Target, small ribosomal subunit protein uS8 from Caldicellulosiruptor bescii: MYVIDPIADMLTRIRNANNARHEIVDIPASKMKKAIAQILLEEGFIKDYEIIDDGKNGIIRIRLKYGPNKERAITGLKRISKPGRRVYAGKDELPRVLGGLGIAIISTSKGIMTDKKARKEGVGGEVLCYVW

Starting binder, a nanobody: QVQLVESGGGLVQAGGSLRLSCAASGFTASNPFTYWYRQAPGKEREWVAAIRSSVLIERYADSVKGRFTISRDNAKNTVYLQMNSLKPEDTAVYYCNVAVARGFEIVKEYWGQGTQVTVSA

Computed backbone of the complex, before any changes:
Amino acid sequence: MYVIDPIADMLTRIRNANNARHEIVDIPASKMKKAIAQILLEEGFIKDYEIIDDGKNGIIRIRLKYGPNKERAITGLKRISKPGRRVYAGKDELPRVLGGLGIAIISTSKGIMTDKKARKEGVGGEVLCYVW
Amino acid sequence: QVQLVESGGGLVQAGGSLRLSCAASGFTASNPFTYWYRQAPGKEREWVAAIRSSVLIERYADSVKGRFTISRDNAKNTVYLQMNSLKPEDTAVYYCNVAVARGFEIVKEYWGQGTQVTVSA
Repeated sequence: MYVIDPIADMLTRIRNANNARHEIVDIPASKMKKAIAQILLEEGFIKDYEIIDDGKNGIIRIRLKYGPNKERAITGLKRISKPGRRVYAGKDELPRVLGGLGIAIISTSKGIMTDKKARKEGVGGEVLCYVW
Repeated sequence: QVQLVESGGGLVQAGGSLRLSCAASGFTASNPFTYWYRQAPGKEREWVAAIRSSVLIERYADSVKGRFTISRDNAKNTVYLQMNSLKPEDTAVYYCNVAVARGFEIVKEYWGQGTQVTVSA
């Protein structure tokens, strides 16, 4: 199947699994999606992830995170920059999500990073998505 | 009639510890997002730490990471900031902030009156 927006596809798969309270969600791998998964892990939104060799580009298997009362660690995800309508923010205009308890994922010249790290590094870039 | 009351501030020598408390009352809904800020004389208020305890998400400013720990006692509706290995540059008024969100946006904030922390050399 041809996927026009692979990042939006990743976010939709996570959103659907998270809302259904599934333990795991599988996502076709790519370098950018792996970078996003790593950020989600580092920021405490998922329990872990692993790369499964399927003989092709691989699969990102994400273990979703829930609290004791089945509260979702990921409350929402929003695709910001899209094919055909890119969204950029300069270093002084980087978004802040829920006062820092959420994140914006930014594609910069120094790599894919959170809004907090981009602000620390003094760079702006393409605003890929929000996670909260 | 929402109220946030900070306590636990005081004077301490460098290397010492303090535990700040933020007791919340008057909320009719869950208050899932609690923040600590601080403001030193002549400086802008800066973010220090934040918590979503129900899902084990804690955030820290780089300047306090490893030294400060934020936690929540849901039974008492109280958030704590344990401050260890205090330095003179931690001297500030510390403010508790609680935010109510709609989606990814904060729609209402409540602030306490602050508690003074002074760290002597």

The site centres on a target loop running from V97 to L101, with E43, F45 and A73 nearby and a further patch formed by K78, Y130 and W132. Numbering is sequential along each chain and follows no antibody scheme.

All structures and outcomes here are computed rather than measured, with each change judged from the predicted interface. Every round makes swaps in the reference, the best binder so far.

## Round 1: positions 52 and 103

Is R52->E/G103->P an upgrade over the starting design? No, it is a large predicted downgrade.

In the reference, binder R52 in CDR2 hydrogen-bonds to target T75 and the A73 backbone, while the backbone of binder G103 in CDR3 bonds to target W132. The variant cannot be placed reliably, so its contacts are unknown. Either the reversed charge or proline's rigid backbone could be responsible.

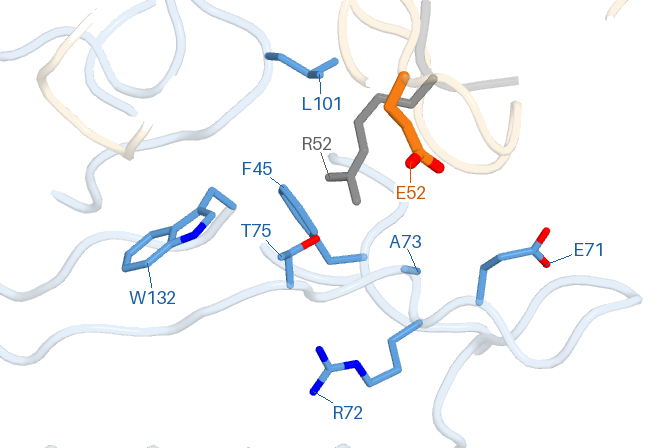
R52->E near target A73, T75 and L101, with the old side chain gray, the new one orange and target residues blue. Dashes in these pictures mark polar contacts in a single prediction; the text counts only contacts that most of the models share.

## Round 2: positions 52 and 55

Is R52->W/V55->H affinity-enhancing, affinity-reducing or neutral? It is predicted to be affinity-reducing.

Tryptophan rests against target L101 and W132 but lacks arginine's hydrogen bonds. Histidine finds no stable partner, whereas valine touches target E71 and A73 and bonds through its backbone to target K65. The new packing apparently cannot repay these losses.

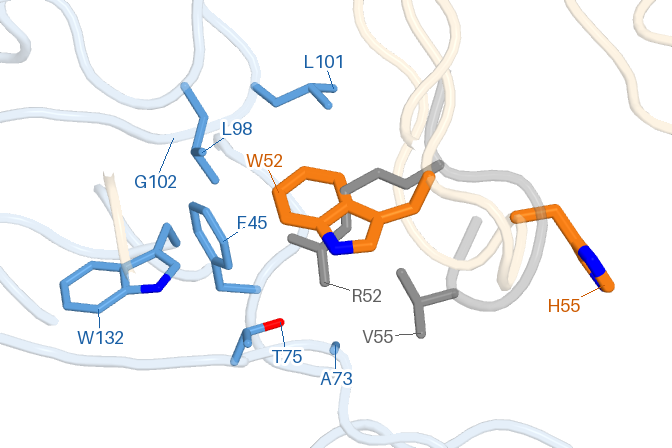
R52->W/V55->H near target A73, T75, L101 and W132.

## Round 3: positions 55 and 59

Is V55->E/R59->Y expected to keep, gain or lose binding? It is expected to lose a great deal.

Binder R59 in CDR2 forms a salt bridge with target E43 and hydrogen-bonds to the backbone of E43, G100 and L101. Tyrosine keeps only the L101 contacts. Binder E55 makes no lasting contact, and the framework's bonds to target K116 and K120 disappear. Losing arginine's polar network is a likely contributor.

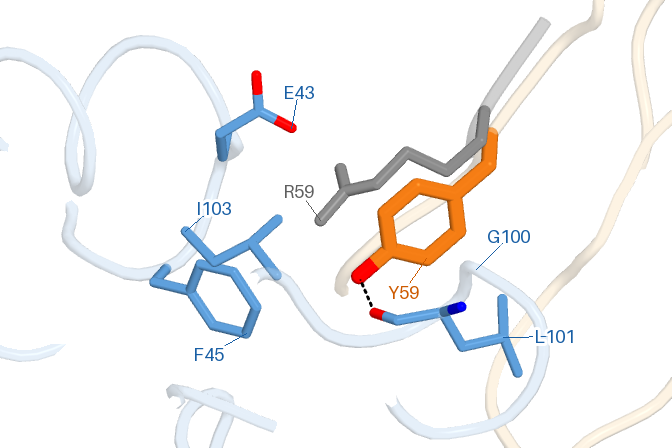
R59->Y near target E43, G100 and L101.

## Round 4: positions 33 and 35

Is F33->V/Y35->G an upgrade over the reference? No, it is modelled as a downgrade.

Together these CDR1 aromatics cover target L98, G99 and L101, and the tyrosine hydrogen-bonds to the L98 backbone. Valine reaches only L101, and glycine has no side chain to offer. The smaller residues probably leave this hydrophobic loop poorly covered.

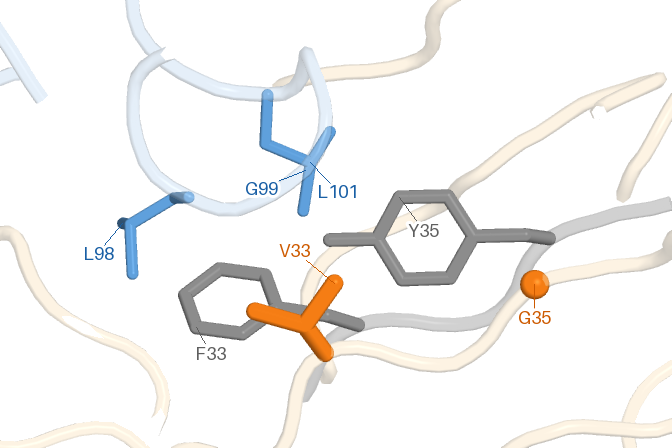
F33->V/Y35->G near target L98, G99 and L101.

## Round 5: positions 35 and 57

Does Y35->F/I57->R enhance affinity, reduce it or leave it unchanged? It reduces predicted affinity.

Phenylalanine still lies against target G99 and L101 but has no hydroxyl for the L98 backbone. Arginine, in CDR2, keeps isoleucine's contacts with target G44 and F45 and adds polar bonds, including a salt bridge to E43, while binder V55 loses its contacts. Extra polar bonds in one place need not offset losses elsewhere.

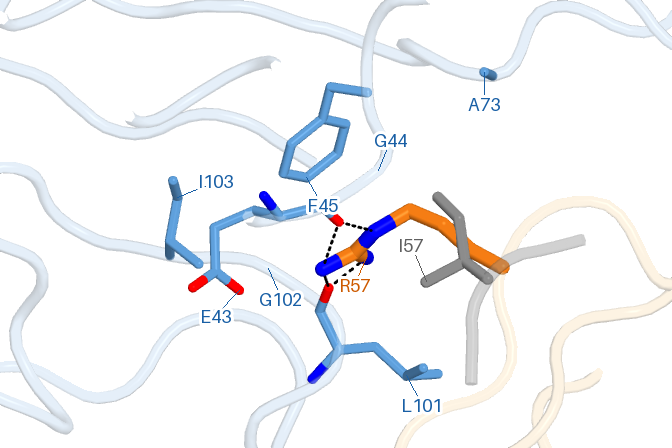
I57->R near target E43, G44, F45 and L101.

## Round 6: positions 33 and 54

Should F33->Y/S54->N keep, gain or lose binding? It is predicted to gain, and becomes the reference.

Tyrosine covers target L98 and L101 as phenylalanine does. Asparagine leans on target E71 in place of serine's hydrogen bond. Nearby, binder L56 gains packing with target Y66, G67 and A73, although binder R52 and V55 give up some contacts. This mixed exchange does not reveal which swap helps.

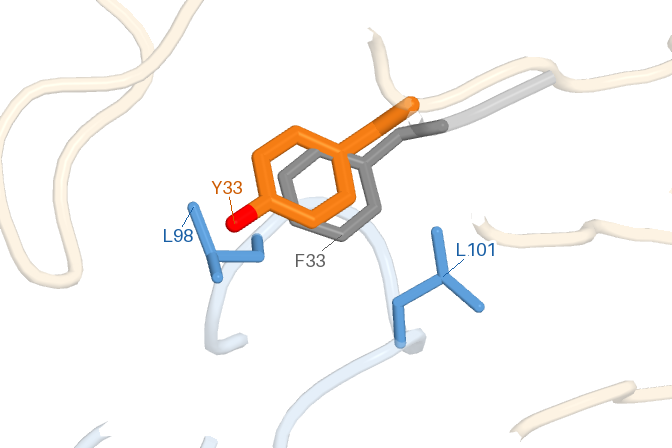
F33->Y near target L98 and L101.

## Round 7: positions 50 and 57

Is A50->I/I57->M an upgrade over the new reference? No, it is a large computed downgrade.

Isoleucine at 50, in CDR2, keeps alanine's contact with target L101 and adds G100. Methionine preserves the packing on target G44 and F45. The contacts do not explain the drop, though crowding at position 50 is one possibility.

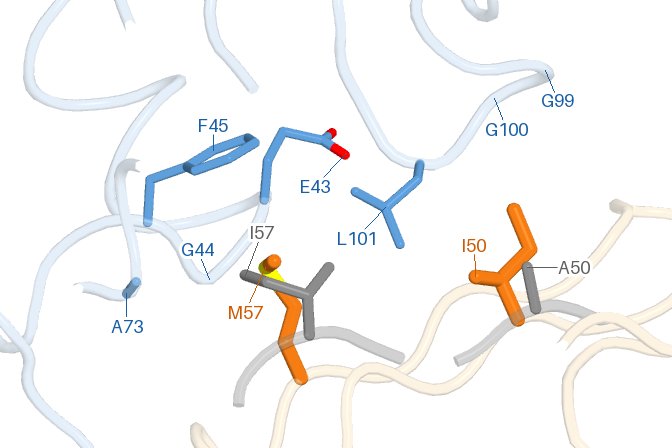
A50->I/I57->M near target G44, F45, G100 and L101.

## Round 8: positions 35 and 56

Is Y35->L/L56->Y enhancing, reducing or neutral for affinity? The prediction is reducing.

Leucine at 35 touches only target L101, giving up L98 and G99 along with the backbone hydrogen bond. Tyrosine at 56 meets target P68 but abandons the old contacts with K65, Y66, G67, E71 and A73. Both swaps plausibly loosen the fit.

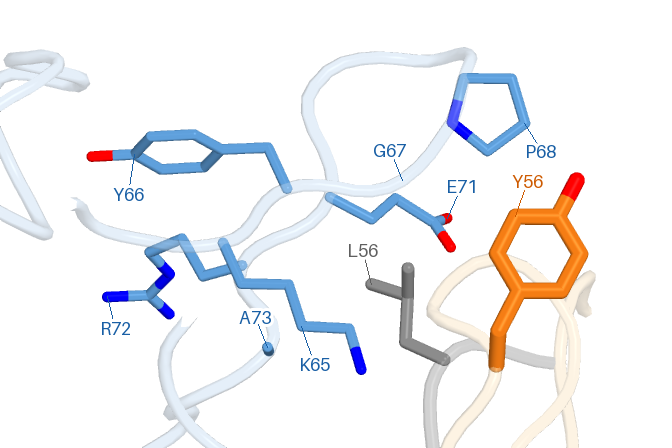
L56->Y near target K65, Y66, G67 and P68.

## Round 9: positions 33 and 59

Is Y33->F/R59->T likely to keep, gain or lose binding? A heavy loss is predicted.

Phenylalanine restores the starting residue and still covers target L98 and L101. Threonine merely grazes target G100, L101 and K116, without arginine's salt bridge or hydrogen bonds. As in round 3, suspicion falls on position 59, though it is not tested alone.

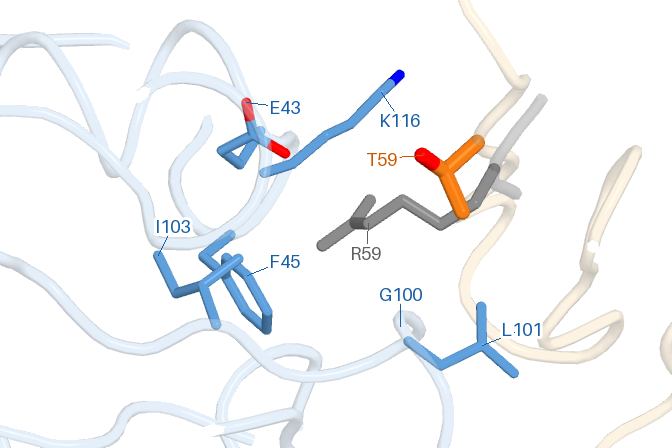
R59->T near target E43, G100, L101 and K116.

## Round 10: positions 57 and 104

Does I57->V/F104->H upgrade the reference? No, it is a predicted downgrade.

The shorter valine only brushes target G44 and F45. Histidine, in CDR3, meets the same target residues as phenylalanine: K78, Y130 and W132. Reduced reach at 57, a more polar ring at 104, or both may account for the result.

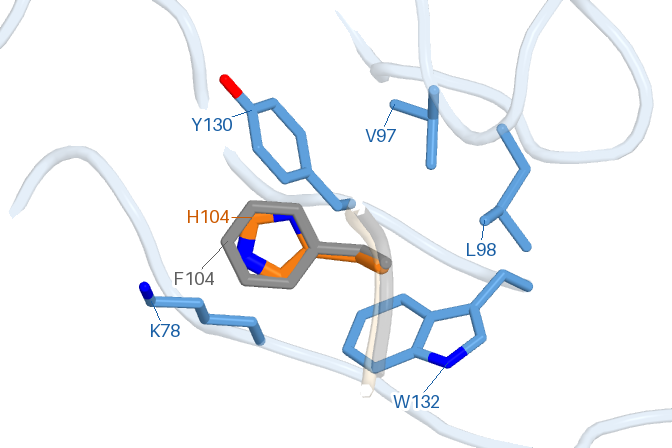
F104->H near target K78, Y130 and W132.

## Round 11: positions 35 and 104

How should Y35->V/F104->S be classed for affinity? It is modelled as affinity-reducing.

Valine retains only target L101. Serine keeps target W132 and gains a backbone-to-backbone hydrogen bond with L98, but leaves K78 and Y130. That bond seems a poor trade for the broad surfaces of the aromatic rings.

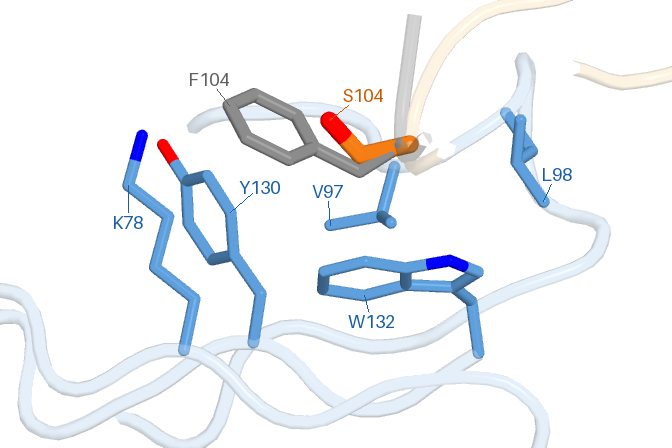
F104->S near target K78, L98, Y130 and W132.

## Round 12: positions 33 and 35

Would Y33->D/Y35->D keep, gain or lose binding? It is expected to lose binding.

Both aspartates touch target L101, and the one at 35 hydrogen-bonds to the G100 backbone, but neither retains the tyrosines' contact with L98. Short, charged side chains probably suit these leucines poorly, since burying a carboxylate costs it favorable contact with water.

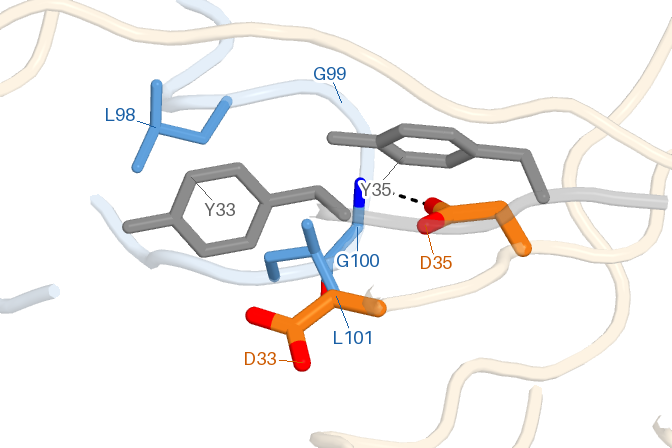
Y33->D/Y35->D near target L98, G99, G100 and L101.

## Round 13: positions 59 and 104

Is R59->K/F104->I an upgrade? No, it is computed to be a downgrade.

Lysine keeps the salt bridge and backbone bond with target E43 but loses G100 and L101. This suggests that arginine's branched, hydrogen-bonding tip matters beyond its charge. Isoleucine may also contribute, as it trades target K78 for V97 while keeping Y130 and W132.

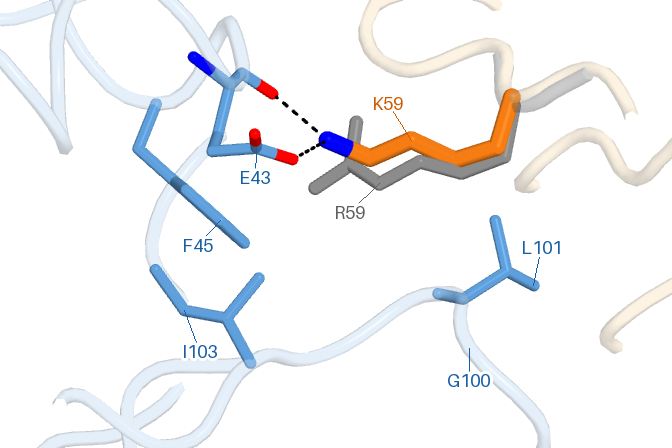
R59->K near target E43, G100 and L101.

## Round 14: positions 50 and 104

Is A50->W/F104->G affinity-enhancing, affinity-reducing or neutral? It is predicted to be strongly reducing.

No dependable model of the complex emerges, so any explanation is tentative. Tryptophan may not fit where alanine meets target L101, echoing round 7, and glycine removes the ring that lies against target K78, Y130 and W132.

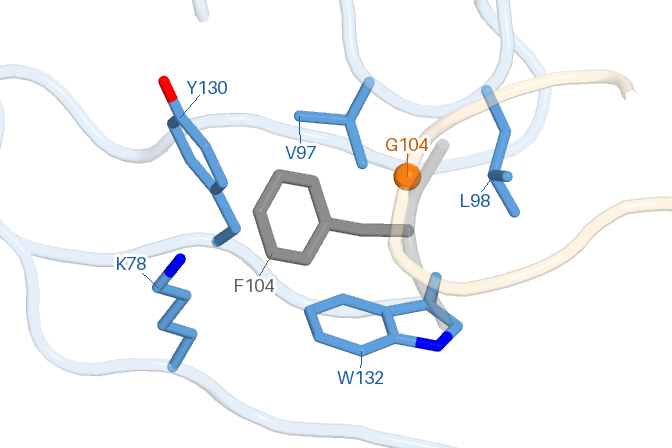
F104->G near target K78, Y130 and W132.

## Round 15: positions 33 and 104

Is Y33->I/F104->I expected to keep, gain or lose binding? A loss is expected.

Isoleucine at 33 still reaches target L98 and L101, but binder Y35 and A50 slip off the latter. At 104, isoleucine again exchanges target K78 for V97. Hydrophobicity alone appears insufficient, and a flat ring may matter at one or both positions.

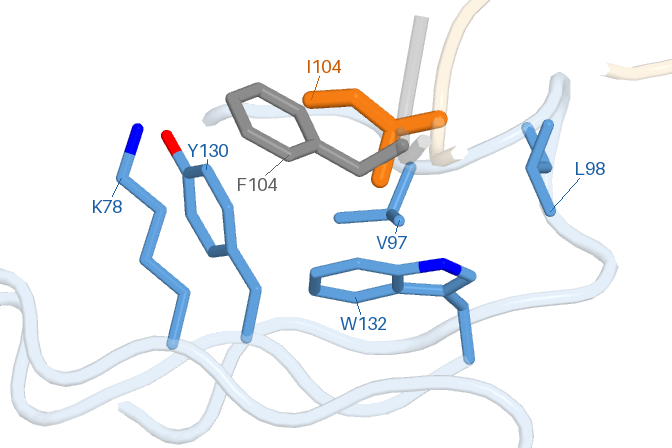
F104->I near target K78, V97, Y130 and W132.

## Round 16: positions 33 and 104

Is Y33->H/F104->L an upgrade over the reference? No, the prediction is a downgrade.

Histidine holds target L101 but loses L98, while leucine holds target W132 but loses K78 and Y130. Each covers less of its patch than the larger residue it replaces, which probably explains the decline.

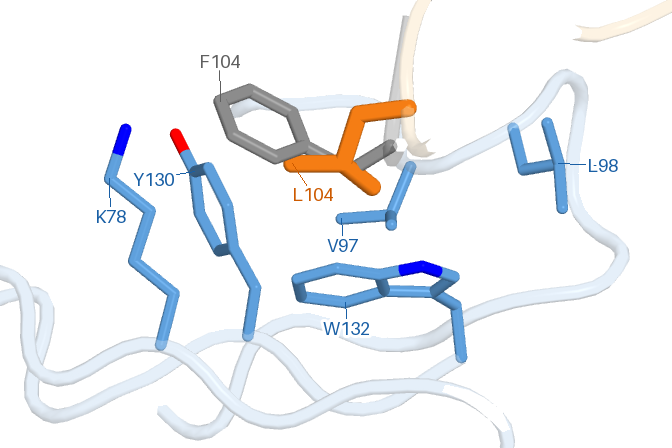
F104->L near target K78, Y130 and W132.

## Round 17: positions 104 and 109

Does F104->Y/E109->R enhance affinity, reduce it or leave it unchanged? It enhances predicted affinity, and both swaps are kept.

Tyrosine preserves the ring's packing against target K78, Y130 and W132. In CDR3, glutamate at 109 has no lasting contact, and arginine only skims target G99. The contacts do not explain the gain, which could come from the added hydroxyl, the changed charge or both.

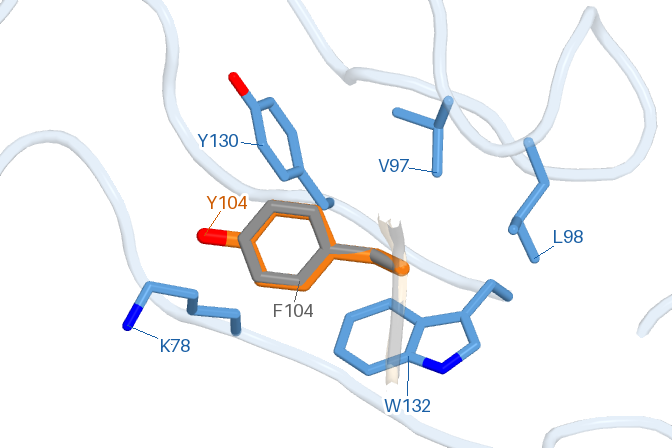
F104->Y near target K78, Y130 and W132.

## What the target wants

The best design carries F33->Y/S54->N/F104->Y/E109->R. It has a confidently modelled interface and is predicted to be far better than the start.

Its sequence: QVQLVESGGGLVQAGGSLRLSCAASGFTASNPYTYWYRQAPGKEREWVAAIRSNVLIERYADSVKGRFTISRDNAKNTVYLQMNSLKPEDTAVYYCNVAVARGYEIVKRYWGQGTQVTVSA

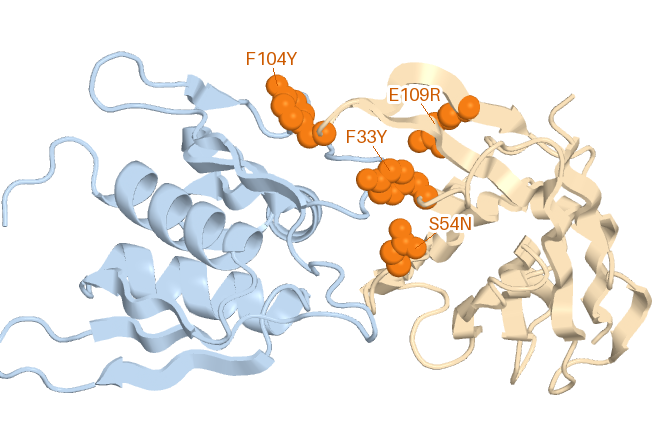
The final complex, with the target pale blue, the binder pale orange and side chains that differ from the start as orange spheres.

The predictions favor aromatic rings over the target's L98 to L101 loop, with tyrosine at binder positions 33 and 35, the latter also bonding to the loop's backbone. They favor a six-membered aromatic ring at binder 104, tyrosine in the best design, against target K78, Y130 and W132. Arginine is preferred at binder 59, linking target E43 to G100 and L101, and at binder 52, reaching the target A73 backbone. A small alanine at 50 and isoleucine at 57 complete the binder's fit.

Because the swaps come in pairs, each preference is an inference. Taken together, the predictions argue against adding bulk at 50, replacing either arginine, and exchanging the aromatics for small, aliphatic or acidic residues, or for histidine.